The target is the CTLH domain-containing protein from Acrocarpospora corrugata.

Target sequence: MAQDKAAEMLRNLVSFLRARSWNDSRRILDEHPELLYSAASDMLAIMIQDPQTTAMVYPGLSQAKRDPLLREHLGLLRRCREVGVGRAFAELEGR

Starting nanobody, numbered sequentially along the chain: QVQLQESGGGLVQPGGSLRLSCAASGRTFSRYAMGWFRQAPGKGREFVASIDRDGTDTDYTDSVKGRFTISRDNAKNTMYLQMNNLKPEDTATYYCARKKPGYKGFFIESMDHWGQGTQVTVSS

A model of the two together, with the target as the first chain:
Amino acid sequence: MAQDKAAEMLRNLVSFLRARSWNDSRRILDEHPELLYSAASDMLAIMIQDPQTTAMVYPGLSQAKRDPLLREHLGLLRRCREVGVGRAFAELEGR
Amino acid sequence: QVQLQESGGGLVQPGGSLRLSCAASGRTFSRYAMGWFRQAPGKGREFVASIDRDGTDTDYTDSVKGRFTISRDNAKNTMYLQMNNLKPEDTATYYCARKKPGYKGFFIESMDHWGQGTQVTVSS
Repeated sequence: MAQDKAAEMLRNLVSFLRARSWNDSRRILDEHPELLYSAASDMLAIMIQDPQTTAMVYPGLSQAKRDPLLREHLGLLRRCREVGVGRAFAELEGR
Repeated sequence: QVQLQESGGGLVQPGGSLRLSCAASGRTFSRYAMGWFRQAPGKGREFVASIDRDGTDTDYTDSVKGRFTISRDNAKNTMYLQMNNLKPEDTATYYCARKKPGYKGFFIESMDHWGQGTQVTVSS
């Protein structure tokens, strides 16, 4: 059902967000390419506007730490669609 | 192995300025993003400012934006924090830290090396 696919995408998005390294997030994205669809980045953009939801993603972080990190992930997903996954992740080098 | 050493702390009146330095040993300074953190008595260590390896991408915690400026000189293996218009709330031990390559964010867990700290006291 469509609900099962949406729930699966949300779980994979949260895993992508919660990975501690960009290499682990790259691995999750490679395994779940649906995270490159606009539905995933749109979902993340909506989540960012709700502090209670973002607190569930990063329960150990304050709002001030969660917001920049989540926006970095949103920018990364959008960049992956613009220039490809390999180039987008290479641009994180040095950050 | 790398060592980081902060200097430039001290006692200053509100509204004053200080410039902190973080000297790094070794030959790999220019390959790493760096950050400044601080810890007030009775509080956890918190992020202050970050700078990428080239010095072009910087970030600051909200309470210091417009007052603090992070910079680096890769030829001298040194990172700086210029602190202007200091307030009593800025009183803390300031630490420089080196970020693990490939880790997300400037969190305590994402740093692989820390300096020993330099004290900044802002007192009226």

All structures and effects on binding described here come from computation rather than experiment.

## Mutant 1: R53K, G102A, F107W

In the binder's CDR2, Arg53 formed a salt bridge with target Glu93 and a backbone hydrogen bond with target Gly94. In CDR3, Gly102 shared a backbone hydrogen bond with target Trp22, and Phe107 lay against target Leu61, Lys65 and Leu69. Replacing all three decreased predicted affinity, so the starting design remained the parent sequence. No reliable binding mode emerged, and no single replacement could be blamed.

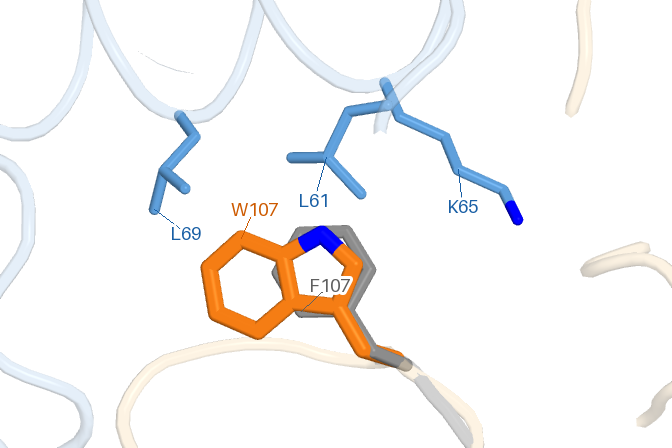
F107W overlaid on the parent pose near target Leu61, Lys65 and Leu69, with the old side chain gray, the new one orange and target residues blue. The close-ups each come from a single predicted structure, whose polar contacts are dashed; the text follows the consensus of the predictions, so the two can differ.

## Mutant 2: G102L

Binder Gly102, which held target Trp22 through its backbone alone, became leucine. Predicted affinity increased, and this mutant became the parent sequence. Leu102 kept the hydrogen bond and also reached Leu92 on a target helix, probably covering nonpolar surface that glycine had left exposed.

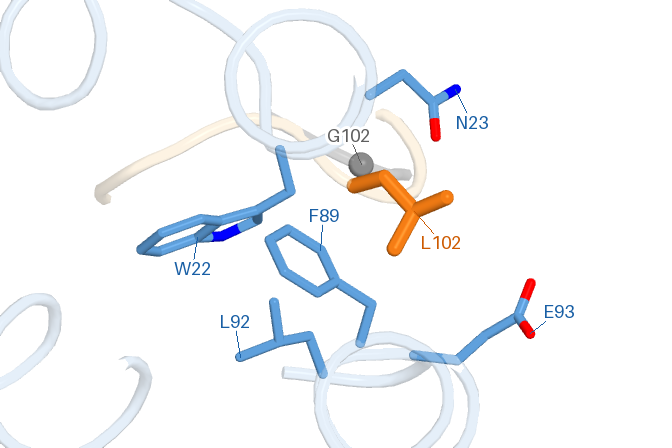
G102L beside target Trp22, Leu92 and Glu93.

## Mutant 3: D52E, L102F, Y103R

Binder Asp52, in CDR2, only grazed target Gly94 and Arg95. Leu102 contacted target Trp22 and Leu92, and Tyr103 rested on target Ser21. The mutant ranked far lower and was discarded. Its placement on the target was uncertain, leaving the cause unresolved.

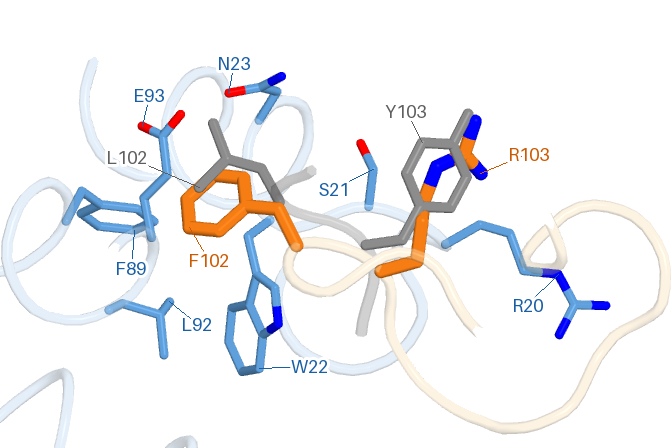
L102F and Y103R near target Arg20, Ser21, Trp22 and Leu92.

## Mutant 4: D57Y, L102K, K104F

Binder Asp57, in CDR2, paired with target Arg95, and Leu102 touched target Leu92. Binder Lys104 hydrogen-bonded to the target backbone at Phe16, Leu17, Ala19 and Arg20, as well as to Ser25 and His73. The replacements were expected to reduce affinity greatly and were not kept. No dependable complex was predicted. Losing a salt bridge, a nonpolar contact and a hydrogen-bond network together offered several possible causes.

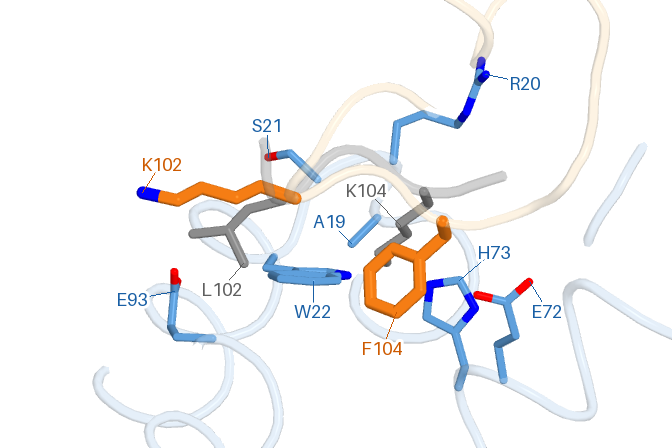
K104F and L102K near target Arg20, Trp22, His73 and Glu93.

## Mutant 5: R53K, E109D, S110L

Binder Arg53 lay against target Glu93 and Gly94. In CDR3, Glu109 formed a salt bridge with target Arg20, while Ser110 had no consistent partner. The combination ranked higher and became the parent sequence.

Lys53 kept the backbone bond to target Gly94, Asp109 preserved the salt bridge, and Leu110 now packed against target Arg20. Binder Tyr103 also reached that arginine, and Leu102 reached target Glu93, although Lys104 lost its bond to target Leu17 and Phe107 its contact with target Leu69. Leucine against the arginine's hydrocarbon stem plausibly helped, but the replacements were not tested separately.

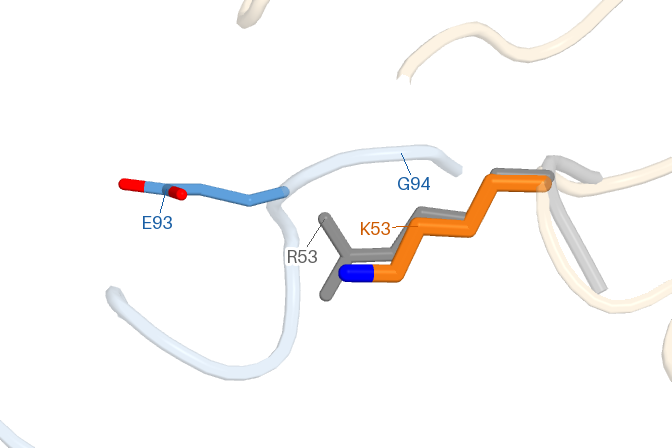
R53K beside target Glu93 and Gly94.

## Mutant 6: K53R, L102Y, D109H

Binder Lys53 bonded to target Gly94, Leu102 packed against target Leu92 and Glu93, and Asp109 paired with target Arg20. Predicted affinity fell sharply with these replacements, and the parent sequence stood. The model found no convincing orientation. Arg53 had been accommodated earlier, so suspicion fell more on the bulky, polar Tyr102 or the loss of negative charge at 109.

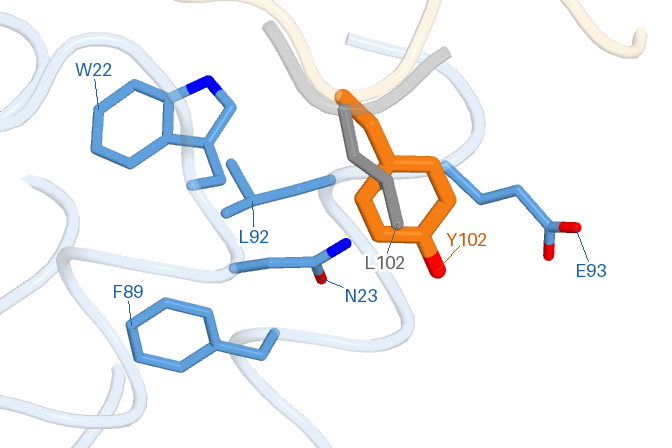
L102Y near target Trp22, Leu92 and Glu93.

## Mutant 7: A33P

Binder Ala33, in CDR1, packed against Arg95, the last residue of the target chain shown. Proline here was expected to reduce affinity substantially and was rejected. Pro33 made no lasting contact. Binder Lys53 and Lys99 lost their bonds to the backbone of target Gly94 and Arg95, respectively, and Leu102 left target Leu92, although Lys104 regained target Leu17. Proline's rigid ring and missing amide hydrogen may have distorted the surface that received the target's tail.

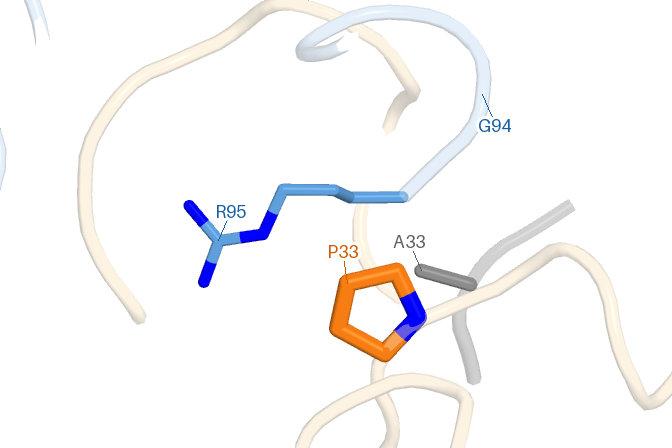
A33P beside target Gly94 and Arg95.

## Mutant 8: K104L

Binder Lys104 lay against the target's Ala19–Trp22 stretch, with hydrogen bonds to Phe16, Ala19, Arg20, Ser25 and His73. With leucine in its place, predicted affinity decreased steeply, and lysine was retained. No credible binding mode remained. The site probably required a long side chain whose amino group could donate several hydrogen bonds, something leucine cannot offer.

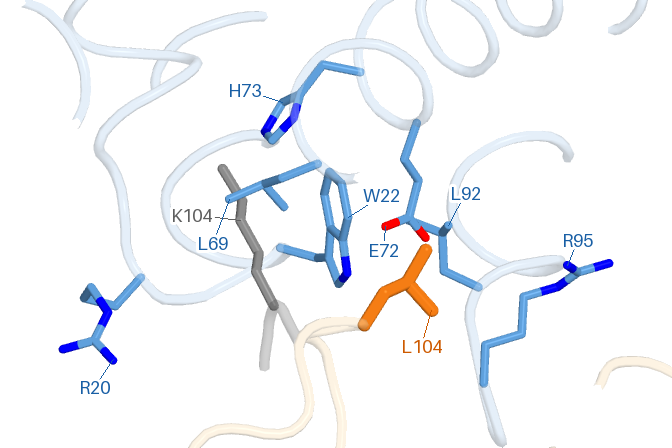
K104L overlaid on the parent pose near target Arg20, Trp22 and His73.

## Mutant 9: K53W, L102G, Y103R

Binder Lys53 contacted target Gly94, Leu102 touched target Trp22, Leu92 and Glu93, and Tyr103 leaned on target Arg20 and Ser21. This mutant ranked far below the parent sequence and was dropped. It could not be placed with confidence. Reverting to Gly102 presumably surrendered the earlier gain, and Arg103 may have repelled target Arg20, but neither effect was isolated here.

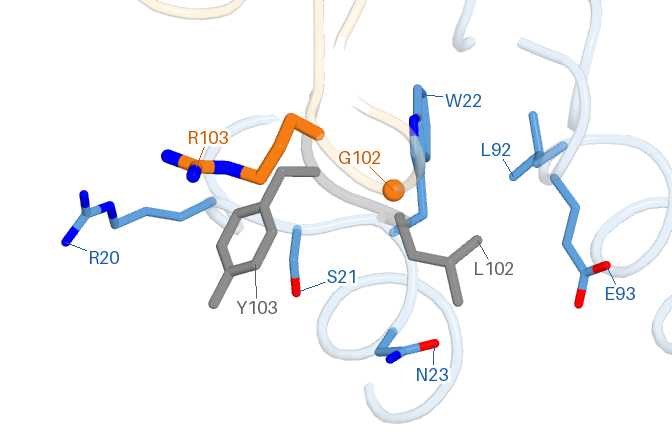
L102G and Y103R near target Arg20, Ser21, Trp22 and Leu92.

## Mutant 10: Y103V

Binder Tyr103, whose ring rested on Arg20 and Ser21 in a target loop, became valine. The replacement was expected to enhance affinity and entered the parent sequence. Val103 only brushed target Arg20, Ser21 and Trp22, so its own contacts did not explain the gain. A compact, β-branched residue may have steadied CDR3 between the interacting Leu102 and Lys104.

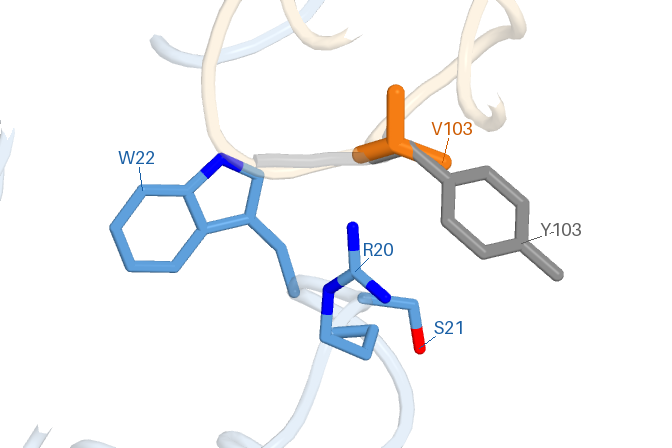
Y103V beside target Arg20, Ser21 and Trp22.

## Mutant 11: L102K

Binder Leu102, by now packed against target Trp22, Leu92 and Glu93, was replaced with lysine. Predicted affinity dropped markedly, and leucine stayed. Lys102 kept the backbone bond to target Trp22 and formed a salt bridge with target Glu93, but the packing disappeared. An ion pair, which must compete with water, apparently could not make up for the lost nonpolar contact.

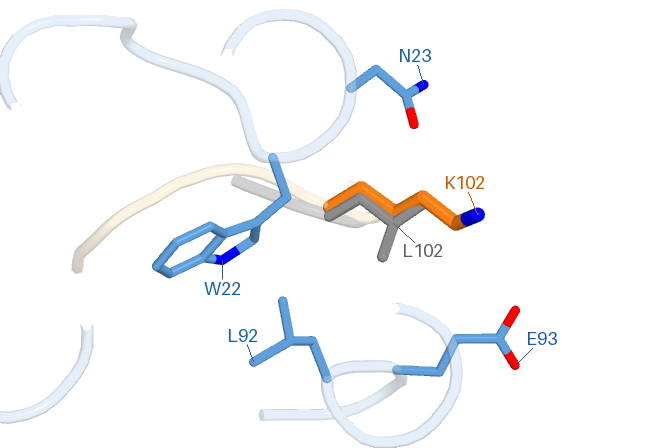
L102K near target Trp22, Leu92 and Glu93.

## Mutant 12: A33L, D52N, K99E

All three binder positions faced target Arg95: Ala33 packed against it, Asp52 skimmed it, and Lys99 of CDR3 hydrogen-bonded to its backbone. The mutant ranked much lower, leaving the parent sequence unchanged. No trustworthy structure of the complex resulted. Leu33 might have crowded the site, and Glu99 lacked lysine's hydrogen-bond donor, but their contributions could not be separated.

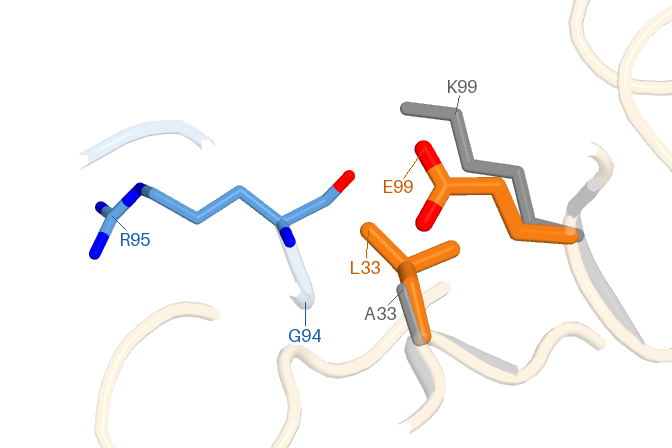
A33L and K99E overlaid on the parent pose near target Gly94 and Arg95.

## Mutant 13: L102F

Phenylalanine replaced binder Leu102 against target Trp22, Leu92 and Glu93. Predicted affinity was essentially unchanged, so the parent sequence kept leucine. Phe102 reproduced the backbone bond and the packing, while binder Arg31 gained a salt bridge with target Glu93. The site seemed to accept either hydrophobic side chain, which suggested that L102F alone had not caused the decline in mutant 3.

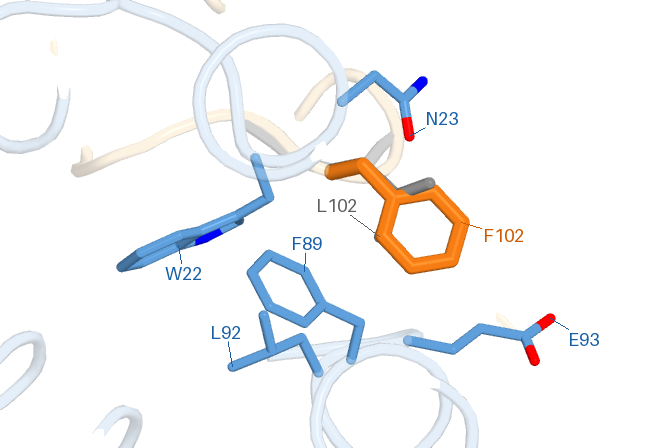
L102F near target Trp22, Leu92 and Glu93.

## Mutant 14: D52T, L102F, D109V

Binder Asp52 lay at the edge of target Gly94 and Arg95, Leu102 packed against target Trp22, Leu92 and Glu93, and Asp109 paired with target Arg20. Together, the replacements were expected to reduce affinity severely, and none was adopted.

Thr52 gained contact with target Arg95, but Phe102 packed only against target Glu93, and both Val109 and Leu110 were out of touch with target Arg20. Because L102F alone had been neutral, the lost salt bridge was a likely cause, though D52T could have contributed.

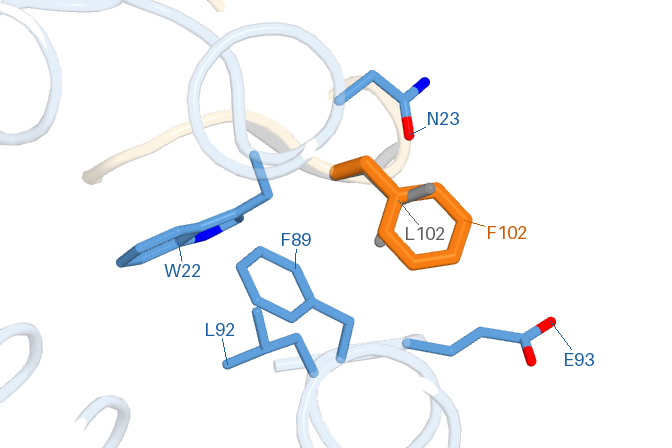
L102F, one of this mutant's replacements, near target Trp22, Leu92 and Glu93.

## Mutant 15: A33S

Binder Ala33, whose methyl group touched target Arg95, became serine. Predicted affinity decreased greatly, and alanine was kept. Ser33 had no stable partner, binder Lys53 lost target Gly94, and Asp57 lost its salt bridge with target Arg95. New contacts, from binder Asp59 to target Lys65 and Phe107 to target Arg20, suggested a shifted pose. As with proline, the hold on the target's tail loosened, implying a preference for alanine's small, nonpolar side chain.

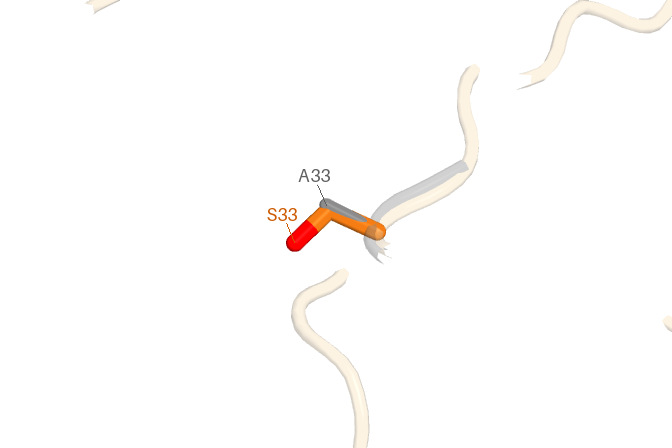
A33S, with the parent binder overlaid on the mutant's pose and no target residue close enough to draw.

## Mutant 16: D109Y

Binder Asp109, the salt-bridge partner of target Arg20, was replaced with tyrosine. This mutant ranked far lower and was set aside. Tyr109 packed against the arginine but could not pair with its charge, and binder Leu110 lost contact with it. Together with the histidine and valine mutants, this pointed to a need for an acidic residue at 109.

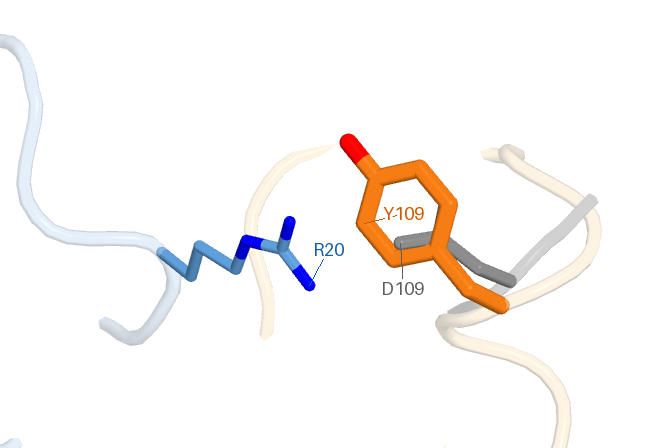
D109Y beside target Arg20.

## The resulting design

The best design was mutant 10, carrying R53K, G102L, Y103V, E109D and S110L. It ranked far higher than the starting nanobody, and its interface was predicted with confidence.

Final sequence: QVQLQESGGGLVQPGGSLRLSCAASGRTFSRYAMGWFRQAPGKGREFVASIDKDGTDTDYTDSVKGRFTISRDNAKNTMYLQMNNLKPEDTATYYCARKKPLVKGFFIDLMDHWGQGTQVTVSS

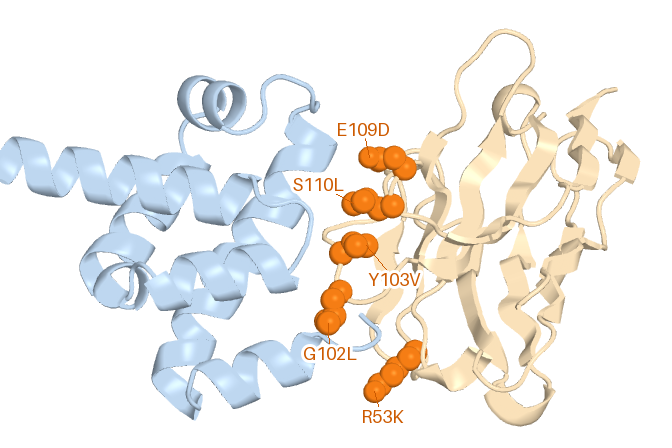
The final complex, with the target pale blue, the binder pale orange and side chains that differ from the start as orange spheres.

The predictions favored a binder that held two target regions: the stretch around Arg20 and the tail ending in Arg95. At the first, binder Lys104 supplied a long hydrogen-bond donor for the target backbone, Ser25 and His73, while an acidic residue at 109 paired with target Arg20 and Leu110 packed against it. Valine was preferred to tyrosine at binder position 103. Position 102 bridged target Trp22 and Leu92 and called for a hydrophobic side chain, either leucine or phenylalanine.

At the tail, the models favored a small, nonpolar Ala33 in the binder against target Arg95. Binder Asp57 paired with that arginine, Lys99 bonded to its backbone, and Lys53 bonded to target Gly94. These three, like binder Phe107 against target Leu61, were never varied alone, so their requirements were less certain.

The predictions argued against leucine at binder position 104, lysine at 102, uncharged residues at 109, and proline or serine at 33. A new salt bridge or packing contact did not compensate when it displaced the interaction a site already favored.